# Nanobody designs against a Psychrobacter TusA family sulfurtransferase

The target is a sulfurtransferase TusA family protein from an unclassified Psychrobacter.

Target sequence: MSLSAHTAPTDAQPWLAKLPTEITETLTAPIETFIDGRNLACPMPLLKTKVGLRTVNMGNMLYLLATDPNSQTDIQAFCRQSNLPLYQYTTPNDTTEGFVYHFFILKSQ

Starting nanobody, numbered sequentially along the chain: EVQLVESGGGLVQTGDSLRLSCAASGSIPGIKYSAWFRQAPGKQRELVARVSSDGSIGYADFAKVRFTISRDTAKQTVYLQMSSLRPEDTAVYYCAVLTYSDDYWGQGTQVTVSS

Folding the sequences together gives this model.
């Protein structure tokens, strides 16, 4: 299996395609789990992330989308306190006003 | 270890009200959210209502009109006032307290609404 972001779950591929190539090329670990948390109010994106990480293998990534701006603080604090590397990027929301927040969380040792 | 204990569930009739309570057995530092979830047989657990540490409140669509969440921070207790209950509200109701890194869950209290 390729270790690039392009080998992520099928439903993640359209969202990865929206990111600049230089961003996706810096993601060196496979994306094992994708969570579409758009239109979910906090704390739901955080809770789904915690649950999803339980099944992510060491060295692989979880990819989360969210639209609630408070998710940025939640996910950043969670990753800091859990010592998990976090990569994030923001794109305009094509269908409504606001933004889509993209989070890539590495299940490190 | 701190435990959450729910109370107030039971068997009621359509149209009745119930108030659920959730009390922590000790102090939980760094609380970000206090929330109620429910799970009906064969379904996934779903958010009912939450209150953030800054006081902001959110409800699931089915709960917006009929349910009210509140919190007594001095007693470390969170409440769910449920009104106009329907058979569709039959579920185990779980209290949760979330910090950024830790989740605390109660054992659940059964609410059964008969027609």
């Amino acid at each position: 299996m390729s270790l690039s972001a392009h080998t992520a779950p099928t439903d993640a591929q359209p969202w990865l395609a929206k990111l600049p190539t230089e961003i996706t090329e810096t993601l060196t670990a496979p994306i094992e789990t994708f969570i579409d948390g758009r239109n979910l109010a906090c704390p739901m994106p955080l809770l789904k992330t915690k649950v999803g990480l339980r099944t992510v293998n060491m060295g692989n990534m979880l990819y989360l989308l969210a639209t609630d701006p408070n998710s940025q603080t939640d996910i950043q604090a969670f990753c800091r306190q859990s010592n998990l590397p976090l990569y994030q990027y923001t794109t305009p929301n094509d269908t409504t006003e606001g933004f889509v927040y993209h989070f890539f969380i590495l299940k490190s040792q | 270890e701190v435990q959450l204990v729910e109370s107030g569930g039971g068997l009621v009739q359509t149209g009745d009200s119930l108030r659920l309570s959730c009390a922590a057995s000790g102090s939980i530092p760094g609380i970000k959210y206090s929330a109620w979830f429910r799970q009906a047989p064969g379904k996934q657990r779903e958010l009912v209502a939450r209150v953030s540490s800054d006081g902001s409140i959110g409800y699931a669509d089915f709960a917006k009109v009929r349910f009210t969440i509140s919190r007594d921070t001095a007693k470390q207790t969170v409440y769910l006032q449920m009104s106009s209950l329907r058979p569709e509200d039959t579920a185990v109701y779980y209290c949760a307290v979330l910090t950024y890194s830790d989740d605390y869950w109660g054992q659940g209290t059964q609410v059964t609404v008969s027609s």

All structures and changes in binding described here are computed predictions, not measurements.

## Arg50Tyr

The binder's Arg50, in CDR2, hydrogen-bonds to the backbone of target Cys42 and rests against target Pro43. Swapping in tyrosine is predicted to leave the nanobody a weaker binder than the starting design.

The model finds no reliable placement for this variant. A rigid phenol ring probably cannot reach the target loop's backbone as the flexible arginine does. Arg50 stays.

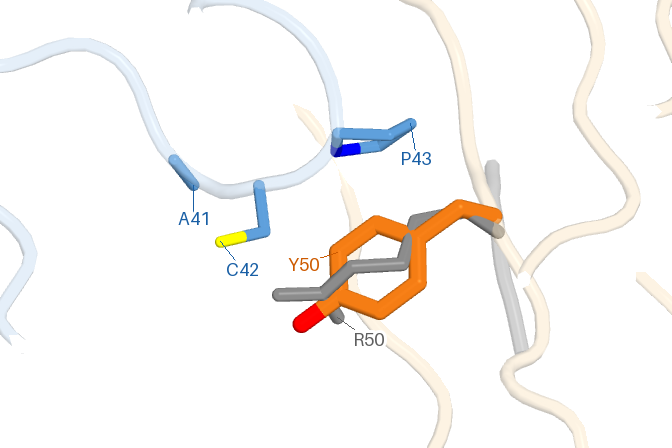
Arg50Tyr near target Ala41, Cys42 and Pro43, with the old side chain in gray, the new one in orange and target residues in blue. Throughout, dashed lines are the polar contacts of just the one model drawn; the description keeps to bonds found in a majority of the models.

## Leu98Ile

Leu98, in the binder's CDR3, lies against target Pro43. With isoleucine in its place, the computed outcome for binding is an improvement.

Ile98 retains the Pro43 contact and also meets target Leu47. The two side chains are isomers, so the gain probably comes from shape: branching nearer the backbone seems to fit this nonpolar patch better. The replacement is carried forward.

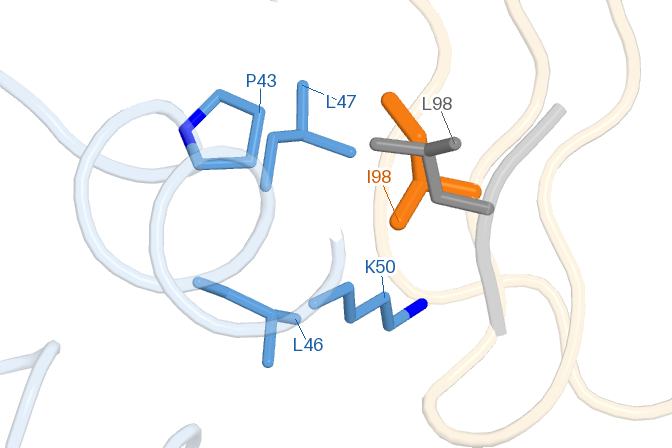
Leu98Ile beside target Pro43, Leu46, Leu47 and Lys50.

## Tyr33His

The binder's Tyr33, in CDR1, touches target Cys42, Pro43 and Asp74 and hydrogen-bonds to Asp74. Grafting Tyr33His onto the best design so far leaves its predicted grip on the target about the same.

Histidine reproduces all these contacts, which suggests that a smaller ring can serve if it still donates a hydrogen bond. With nothing gained, the replacement is not kept.

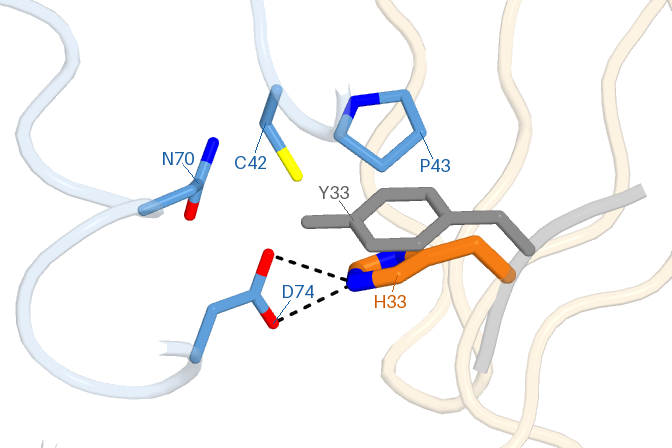
Tyr33His among target Cys42, Pro43, Asn70 and Asp74.

## Tyr33Asp

Aspartate now replaces the same tyrosine, whose ring spans target Cys42, Pro43 and Asp74. Predicted affinity for this variant goes down.

Asp33 only grazes Pro43 and loses the hydrogen bond. The binder's Lys32 moves against target Asp74 and forms a salt bridge, but the design still falls short. The likely costs are the missing ring and a negative charge placed near an acidic target residue. The replacement is dropped.

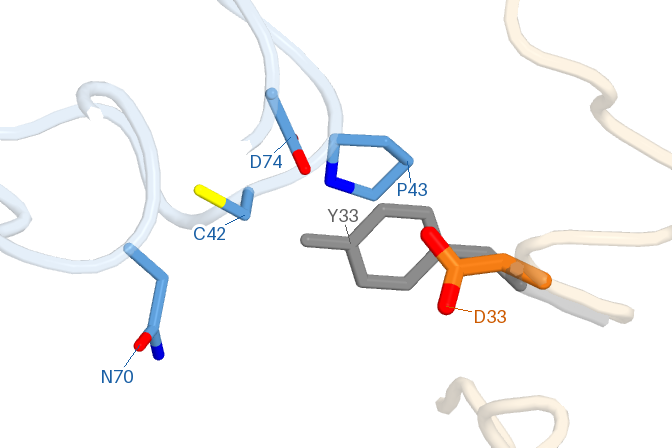
Tyr33Asp with target Cys42, Pro43, Asn70 and Asp74.

## Lys32Arg and Tyr33Trp

This design changes two CDR1 neighbors: Lys32, which only brushes target Asp74, and Tyr33, which bonds to that residue and covers target Cys42 and Pro43. Judged against the best design so far, its modelled hold on the target is firmer.

Arg32 forms a salt bridge with Asp74, while Trp33 preserves the tyrosine's interactions and extends to target Asn70. The binder's Arg50 also gains a salt bridge with target Asp68 and, in this model, leaves Pro43. Better charge pairing and a broader ring could both help, and this design cannot separate them. Both replacements are carried forward.

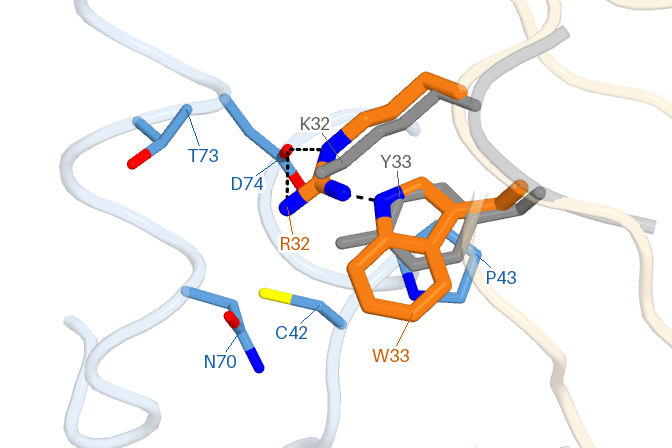
Lys32Arg and Tyr33Trp facing target Cys42, Pro43, Asn70, Thr73 and Asp74.

## Tyr100His

The binder's Tyr100, in CDR3, lies along target Asp74, Ala77 and Gln81, and its backbone hydrogen-bonds to target Lys50. Putting histidine here is expected to make the nanobody a weaker binder.

The backbone bond survives, but the ring touches only Ala77. A smaller, more polar ring probably covers too little of the target helix. Tyr100 stays.

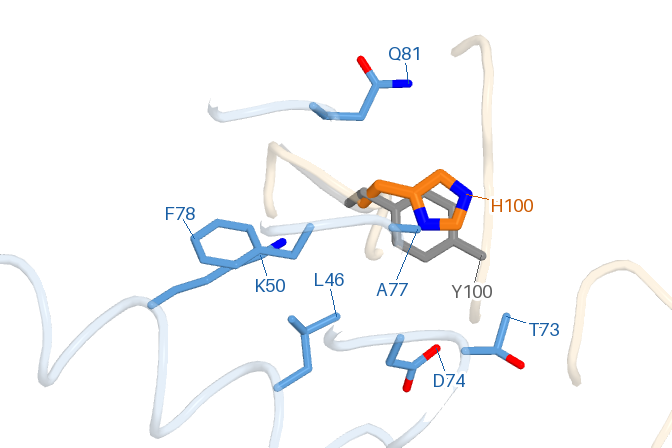
Tyr100His near target Lys50, Asp74, Ala77 and Gln81.

## Ser56Ala and Tyr100Trp

Ser56, in the binder's CDR2, has no lasting contact with the target, while Tyr100 meets target Lys50, Asp74, Ala77 and Gln81. When they become alanine and tryptophan, the predicted result is a decline in binding.

Ala56 also makes no steady contact, and Trp100 keeps all the tyrosine's partners, so the contacts do not explain the loss. Either replacement could be responsible, and neither is kept.

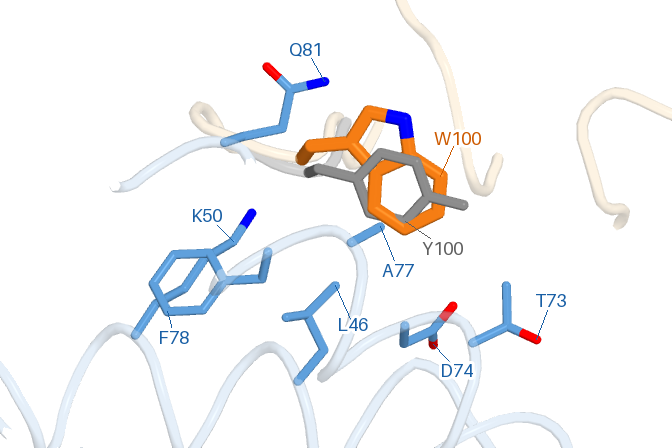
Tyr100Trp near target Lys50, Asp74, Ala77 and Gln81.

## Arg32Gln and Tyr100Thr

Here glutamine replaces the binder's Arg32, the salt-bridge partner of target Asp74. Threonine replaces Tyr100, which lines the same helix and bonds through its backbone to target Lys50. Adding this pair to the best design so far greatly loosens its modelled grip.

Gln32 offers Asp74 only a neutral hydrogen bond. Thr100 still touches target Ala77 and Gln81 but loses Asp74 and the Lys50 bond, and the binder's Asp103 parts from target Leu47. Both the lost charge and the lost ring are plausible causes. The pair is discarded.

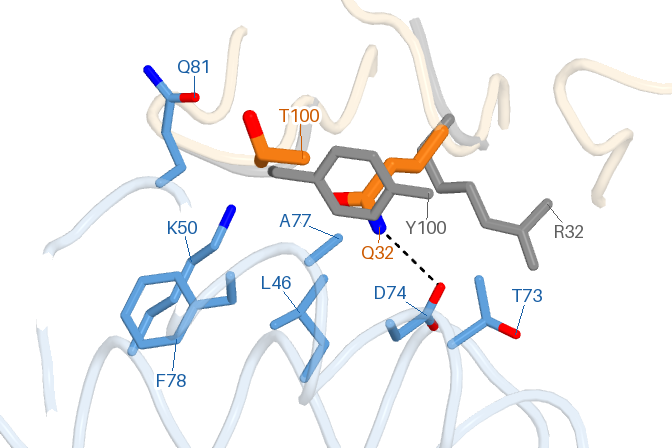
Arg32Gln and Tyr100Thr with target Lys50, Asp74, Ala77 and Gln81.

## Tyr100Asn and Asp103Phe

Both replacements fall in CDR3, at the helix-lining Tyr100 and at Asp103, which touches target Leu47 and Lys50 and forms a salt bridge with the lysine. Predicted affinity for the double variant drops sharply.

No dependable bound structure emerges. Removing an aromatic surface and Lys50's charge partner together may leave CDR3 poorly anchored, though the share of each is unknown. Neither replacement is kept.

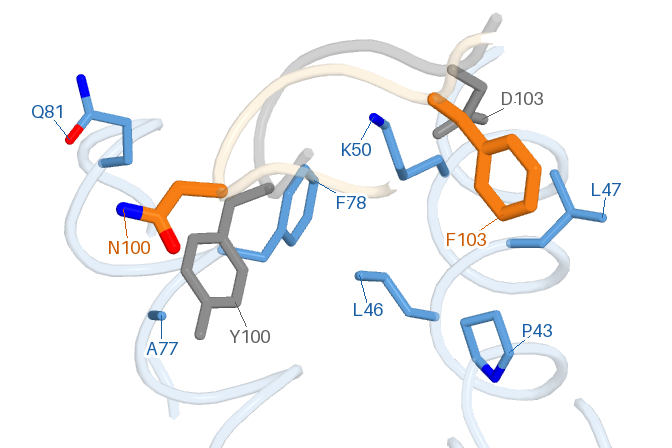
Tyr100Asn and Asp103Phe near target Leu47, Lys50, Ala77 and Gln81.

## Arg32Gln

This design makes only the glutamine replacement at the binder's Arg32, which pairs with target Asp74. Compared with the best design so far, its computed hold on the target is much looser.

Gln32 again hydrogen-bonds to Asp74, and the binder's Tyr100 loses contact with that residue. A neutral amide appears to be a poor substitute for the salt bridge. This replacement could by itself account for the large loss seen with Tyr100Thr, although that does not show threonine to be harmless. Arg32 stays.

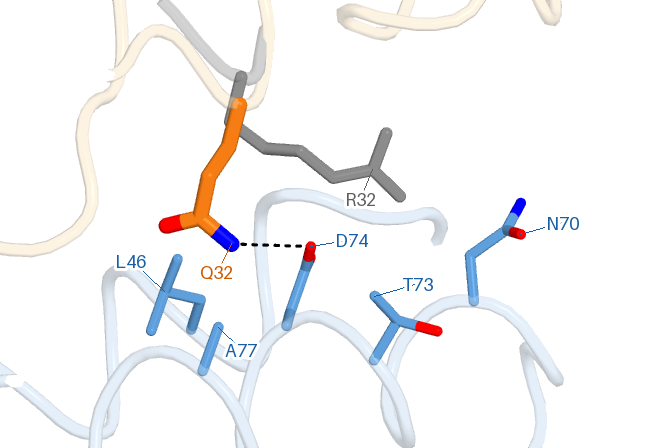
Arg32Gln near target Asn70, Thr73, Asp74 and Ala77.

## Ile98Trp

The binder's Ile98 nestles against target Pro43 and Leu47. Swapping in tryptophan is predicted to leave the nanobody a far weaker binder.

The model cannot settle on a bound arrangement. The indole is probably too bulky for a space that accepts leucine and suits isoleucine. Ile98 is retained.

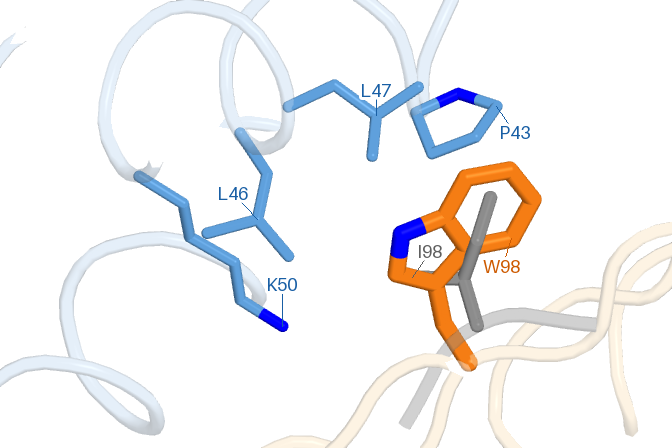
Ile98Trp beside target Pro43, Leu46, Leu47 and Lys50.

## Ser101Val and Asp103Lys

In CDR3, Ser101 lightly touches target Lys50 and Gln81, while Asp103 contacts target Leu47 and pairs with Lys50. With valine and lysine at these positions, the computed outcome is a steep decline in binding.

The predicted complex is too uncertain to give contacts. Lys103 would be expected to repel target Lys50, and a branched valine may also strain the loop. The two effects cannot be separated, and both replacements are dropped.

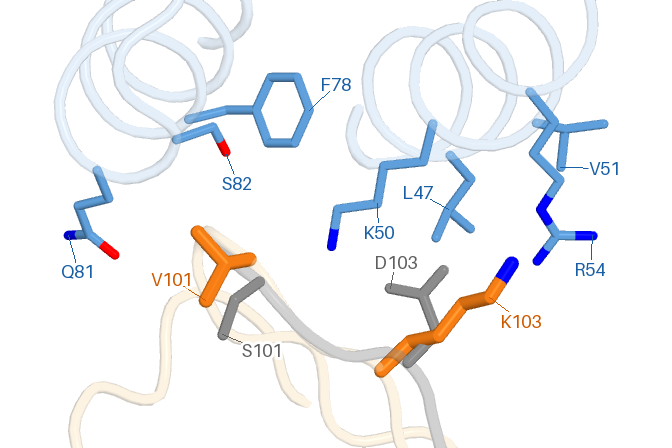
Ser101Val and Asp103Lys near target Leu47, Lys50, Arg54 and Gln81.

## Ser101Gly

The binder's Ser101, with its faint contacts to target Lys50 and Gln81, now becomes glycine. Grafting this replacement onto the best design so far improves its predicted grip.

The backbone of Gly101 hydrogen-bonds to Lys50, while that of the binder's Tyr100 stops doing so. Since one bond replaces another, the benefit may come from glycine's freedom to let the loop settle more comfortably around the lysine. Gly101 is carried forward.

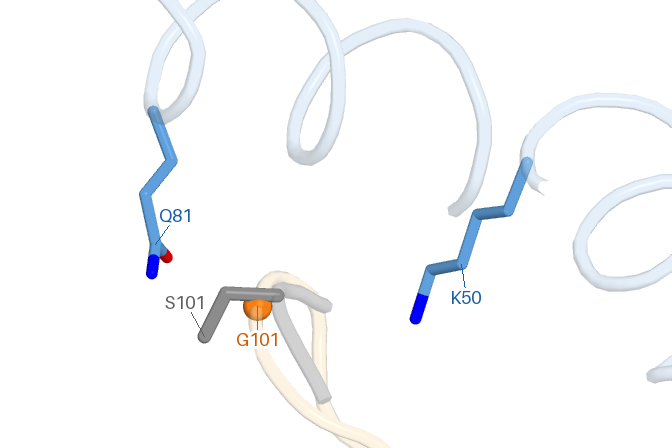
Ser101Gly beside target Lys50 and Gln81.

## Thr99Pro and Gly101Asp

The binder's Thr99 and Gly101 both hydrogen-bond to target Lys50 through their backbones. When they become proline and aspartate, predicted affinity goes down a long way.

Pro99 keeps its bond, but Asp101 only skims target Lys50, Phe78, Gln81 and Ser82. The backbones of binder residues 100 and 102 now bond to Lys50, while Asp103 loses both its contact and its salt bridge with that lysine. A less flexible loop may rearrange at the expense of this charge pair, which the added backbone bonds apparently cannot replace. Neither replacement is kept.

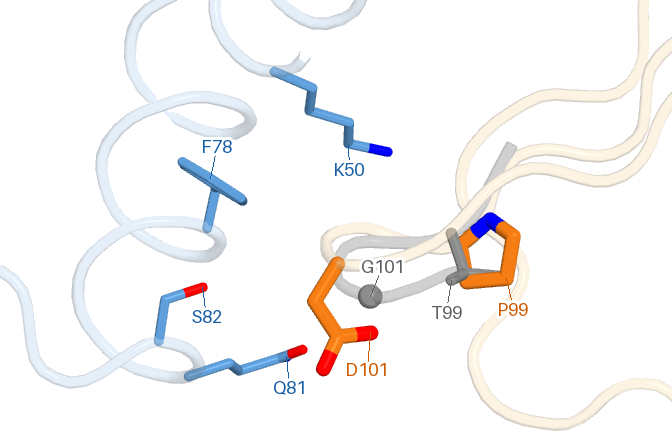
Thr99Pro and Gly101Asp with target Lys50, Phe78, Gln81 and Ser82.

## Arg50Met

In the best design so far, the binder's Arg50 bonds to the backbone of target Cys42, touches Pro43 and forms a salt bridge with Asp68. Judged against that design, the methionine variant's modelled hold is looser.

Met50 keeps only the Pro43 contact, and the binder's Ile98 loses its own contact with that proline. Together with the tyrosine result, this suggests that the position depends on arginine's charged, hydrogen-bonding tip as well as its length. Arg50 stays.

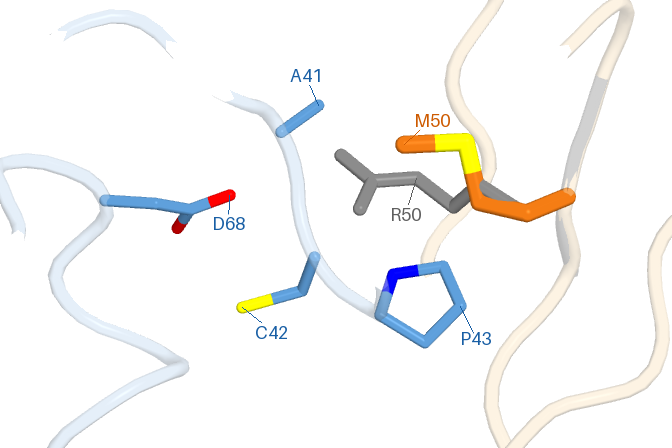
Arg50Met near target Ala41, Cys42, Pro43 and Asp68.

## Thr99Leu and Gly101Tyr

Leucine and tyrosine replace the two binder residues whose backbones bond to target Lys50, Thr99 and Gly101. The swap is expected to leave the nanobody a weaker binder.

Leu99 loses its bond and only brushes target Leu46. Tyr101 keeps its bond and reaches target Phe78 and Ser82. The binder's Tyr100 regains a backbone bond to Lys50, but the Asp103 side chain no longer lies snugly along the lysine. The added surface may not make up for the disturbed fit around Lys50, though neither replacement can be singled out. Both are dropped.

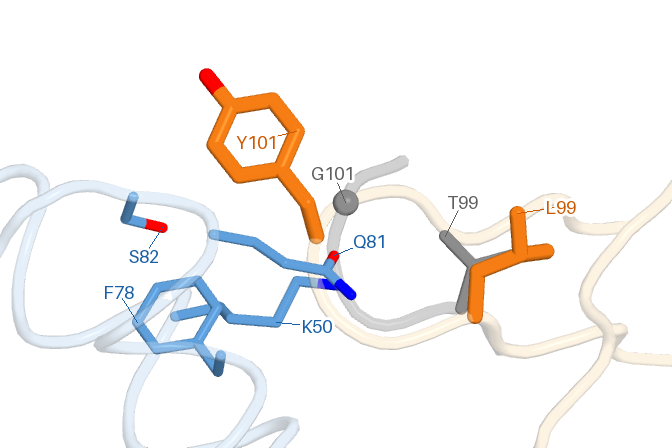
Thr99Leu and Gly101Tyr with target Lys50, Phe78, Gln81 and Ser82.

## Asp102Arg

Asp102, in the binder's CDR3, makes only glancing contact with target Lys50. With its charge reversed by arginine, the predicted outcome is essentially no change in binding.

Arg102 has no persistent contact with the target. The side chain probably faces solvent, where its charge matters little. The replacement is not adopted.

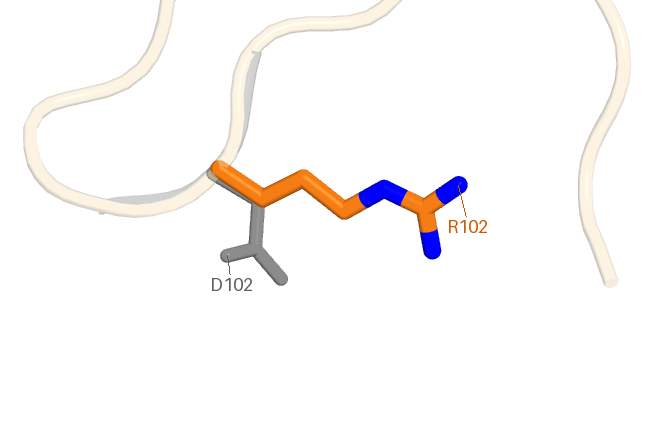
Asp102Arg, with no target residue close enough to be drawn.

## Trp33Arg and Ile98Val

The binder's Trp33 covers target Cys42, Pro43, Asn70 and Asp74 and hydrogen-bonds to the aspartate, while Ile98 meets target Pro43 and Leu47. Putting arginine and valine at these positions greatly loosens the computed grip of the best design so far.

The model gives no trustworthy placement. Both replacements take nonpolar surface away from around Pro43, which may explain the loss, but neither is tested alone. Trp33 and Ile98 stay.

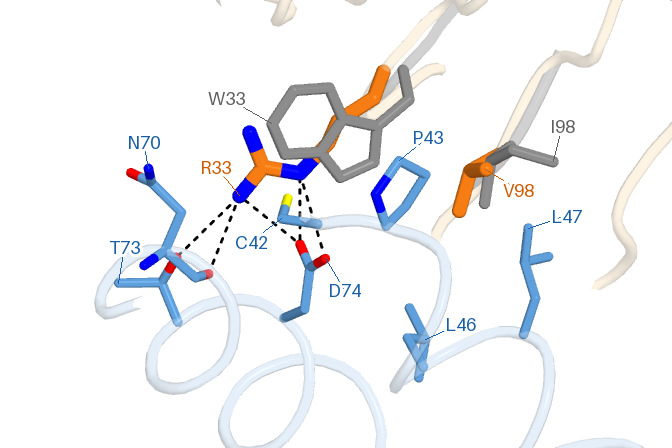
Trp33Arg and Ile98Val near target Cys42, Pro43, Leu47, Asn70 and Asp74.

## Tyr100Phe

With Gly101 in place, the binder's Tyr100 rests against target Asp74 and Ala77. Predicted affinity for the phenylalanine variant stays about the same.

Phe100 keeps both contacts and adds target Leu46 and Phe78, with no evident benefit. The six-membered ring therefore seems to matter more than the hydroxyl. Tyr100 is retained.

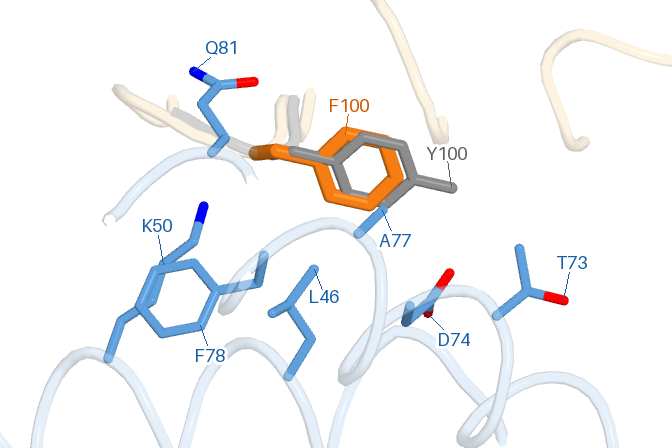
Tyr100Phe among target Leu46, Asp74, Ala77 and Phe78.

## The final design

The best design overall carries Lys32Arg, Tyr33Trp, Leu98Ile and Ser101Gly. It is predicted to bind far better than the starting nanobody, and its interface is modelled with confidence.

Final sequence: EVQLVESGGGLVQTGDSLRLSCAASGSIPGIRWSAWFRQAPGKQRELVARVSSDGSIGYADFAKVRFTISRDTAKQTVYLQMSSLRPEDTAVYYCAVITYGDDYWGQGTQVTVSS

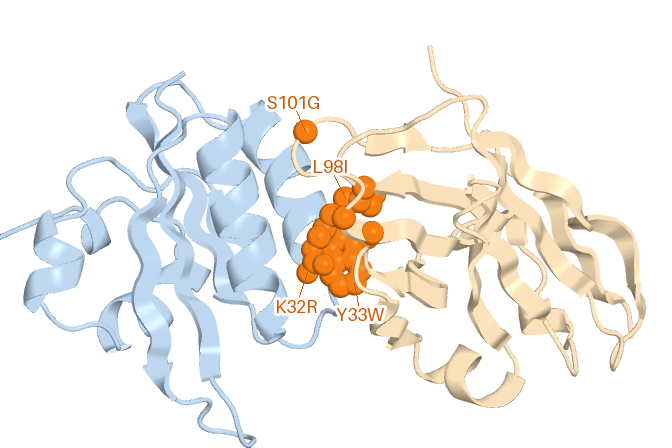
The final complex, with the target in pale blue, the binder in pale orange and the side chains that differ from the start as orange spheres.

## What the predictions favor against this target

At the target's acidic residues, the predictions favor arginine. Binder Arg32 pairs with target Asp74, and binder Arg50 reaches target Asp68 and the Cys42 backbone. Every neutral replacement tried at these positions lowers predicted binding.

Around target Pro43, they favor a hydrogen-bond-donating ring at binder position 33 and a medium-sized aliphatic side chain at 98. Tryptophan holds position 33 in the best design, though its gain is seen only together with Arg32, and isoleucine does best at 98. Aspartate at 33 and tryptophan at 98 are best avoided. The binder's framework residues Phe37 and Leu47 cover target Met44, with Phe37 also meeting target Leu47, but neither is varied here.

Along the target helix bearing Asp74 and Ala77, tyrosine and phenylalanine serve about equally at binder position 100, while histidine does less well. Around target Lys50, the predictions favor backbone hydrogen bonds from binder Thr99 and a flexible Gly101, together with a salt bridge from Asp103. Every design that changes 99 or 103 fares worse, although each also carries a second replacement. Position 102 tolerates a charge reversal, so the predictions suggest looking there for freedom and leaving the rest of the loop's fit around Lys50 intact.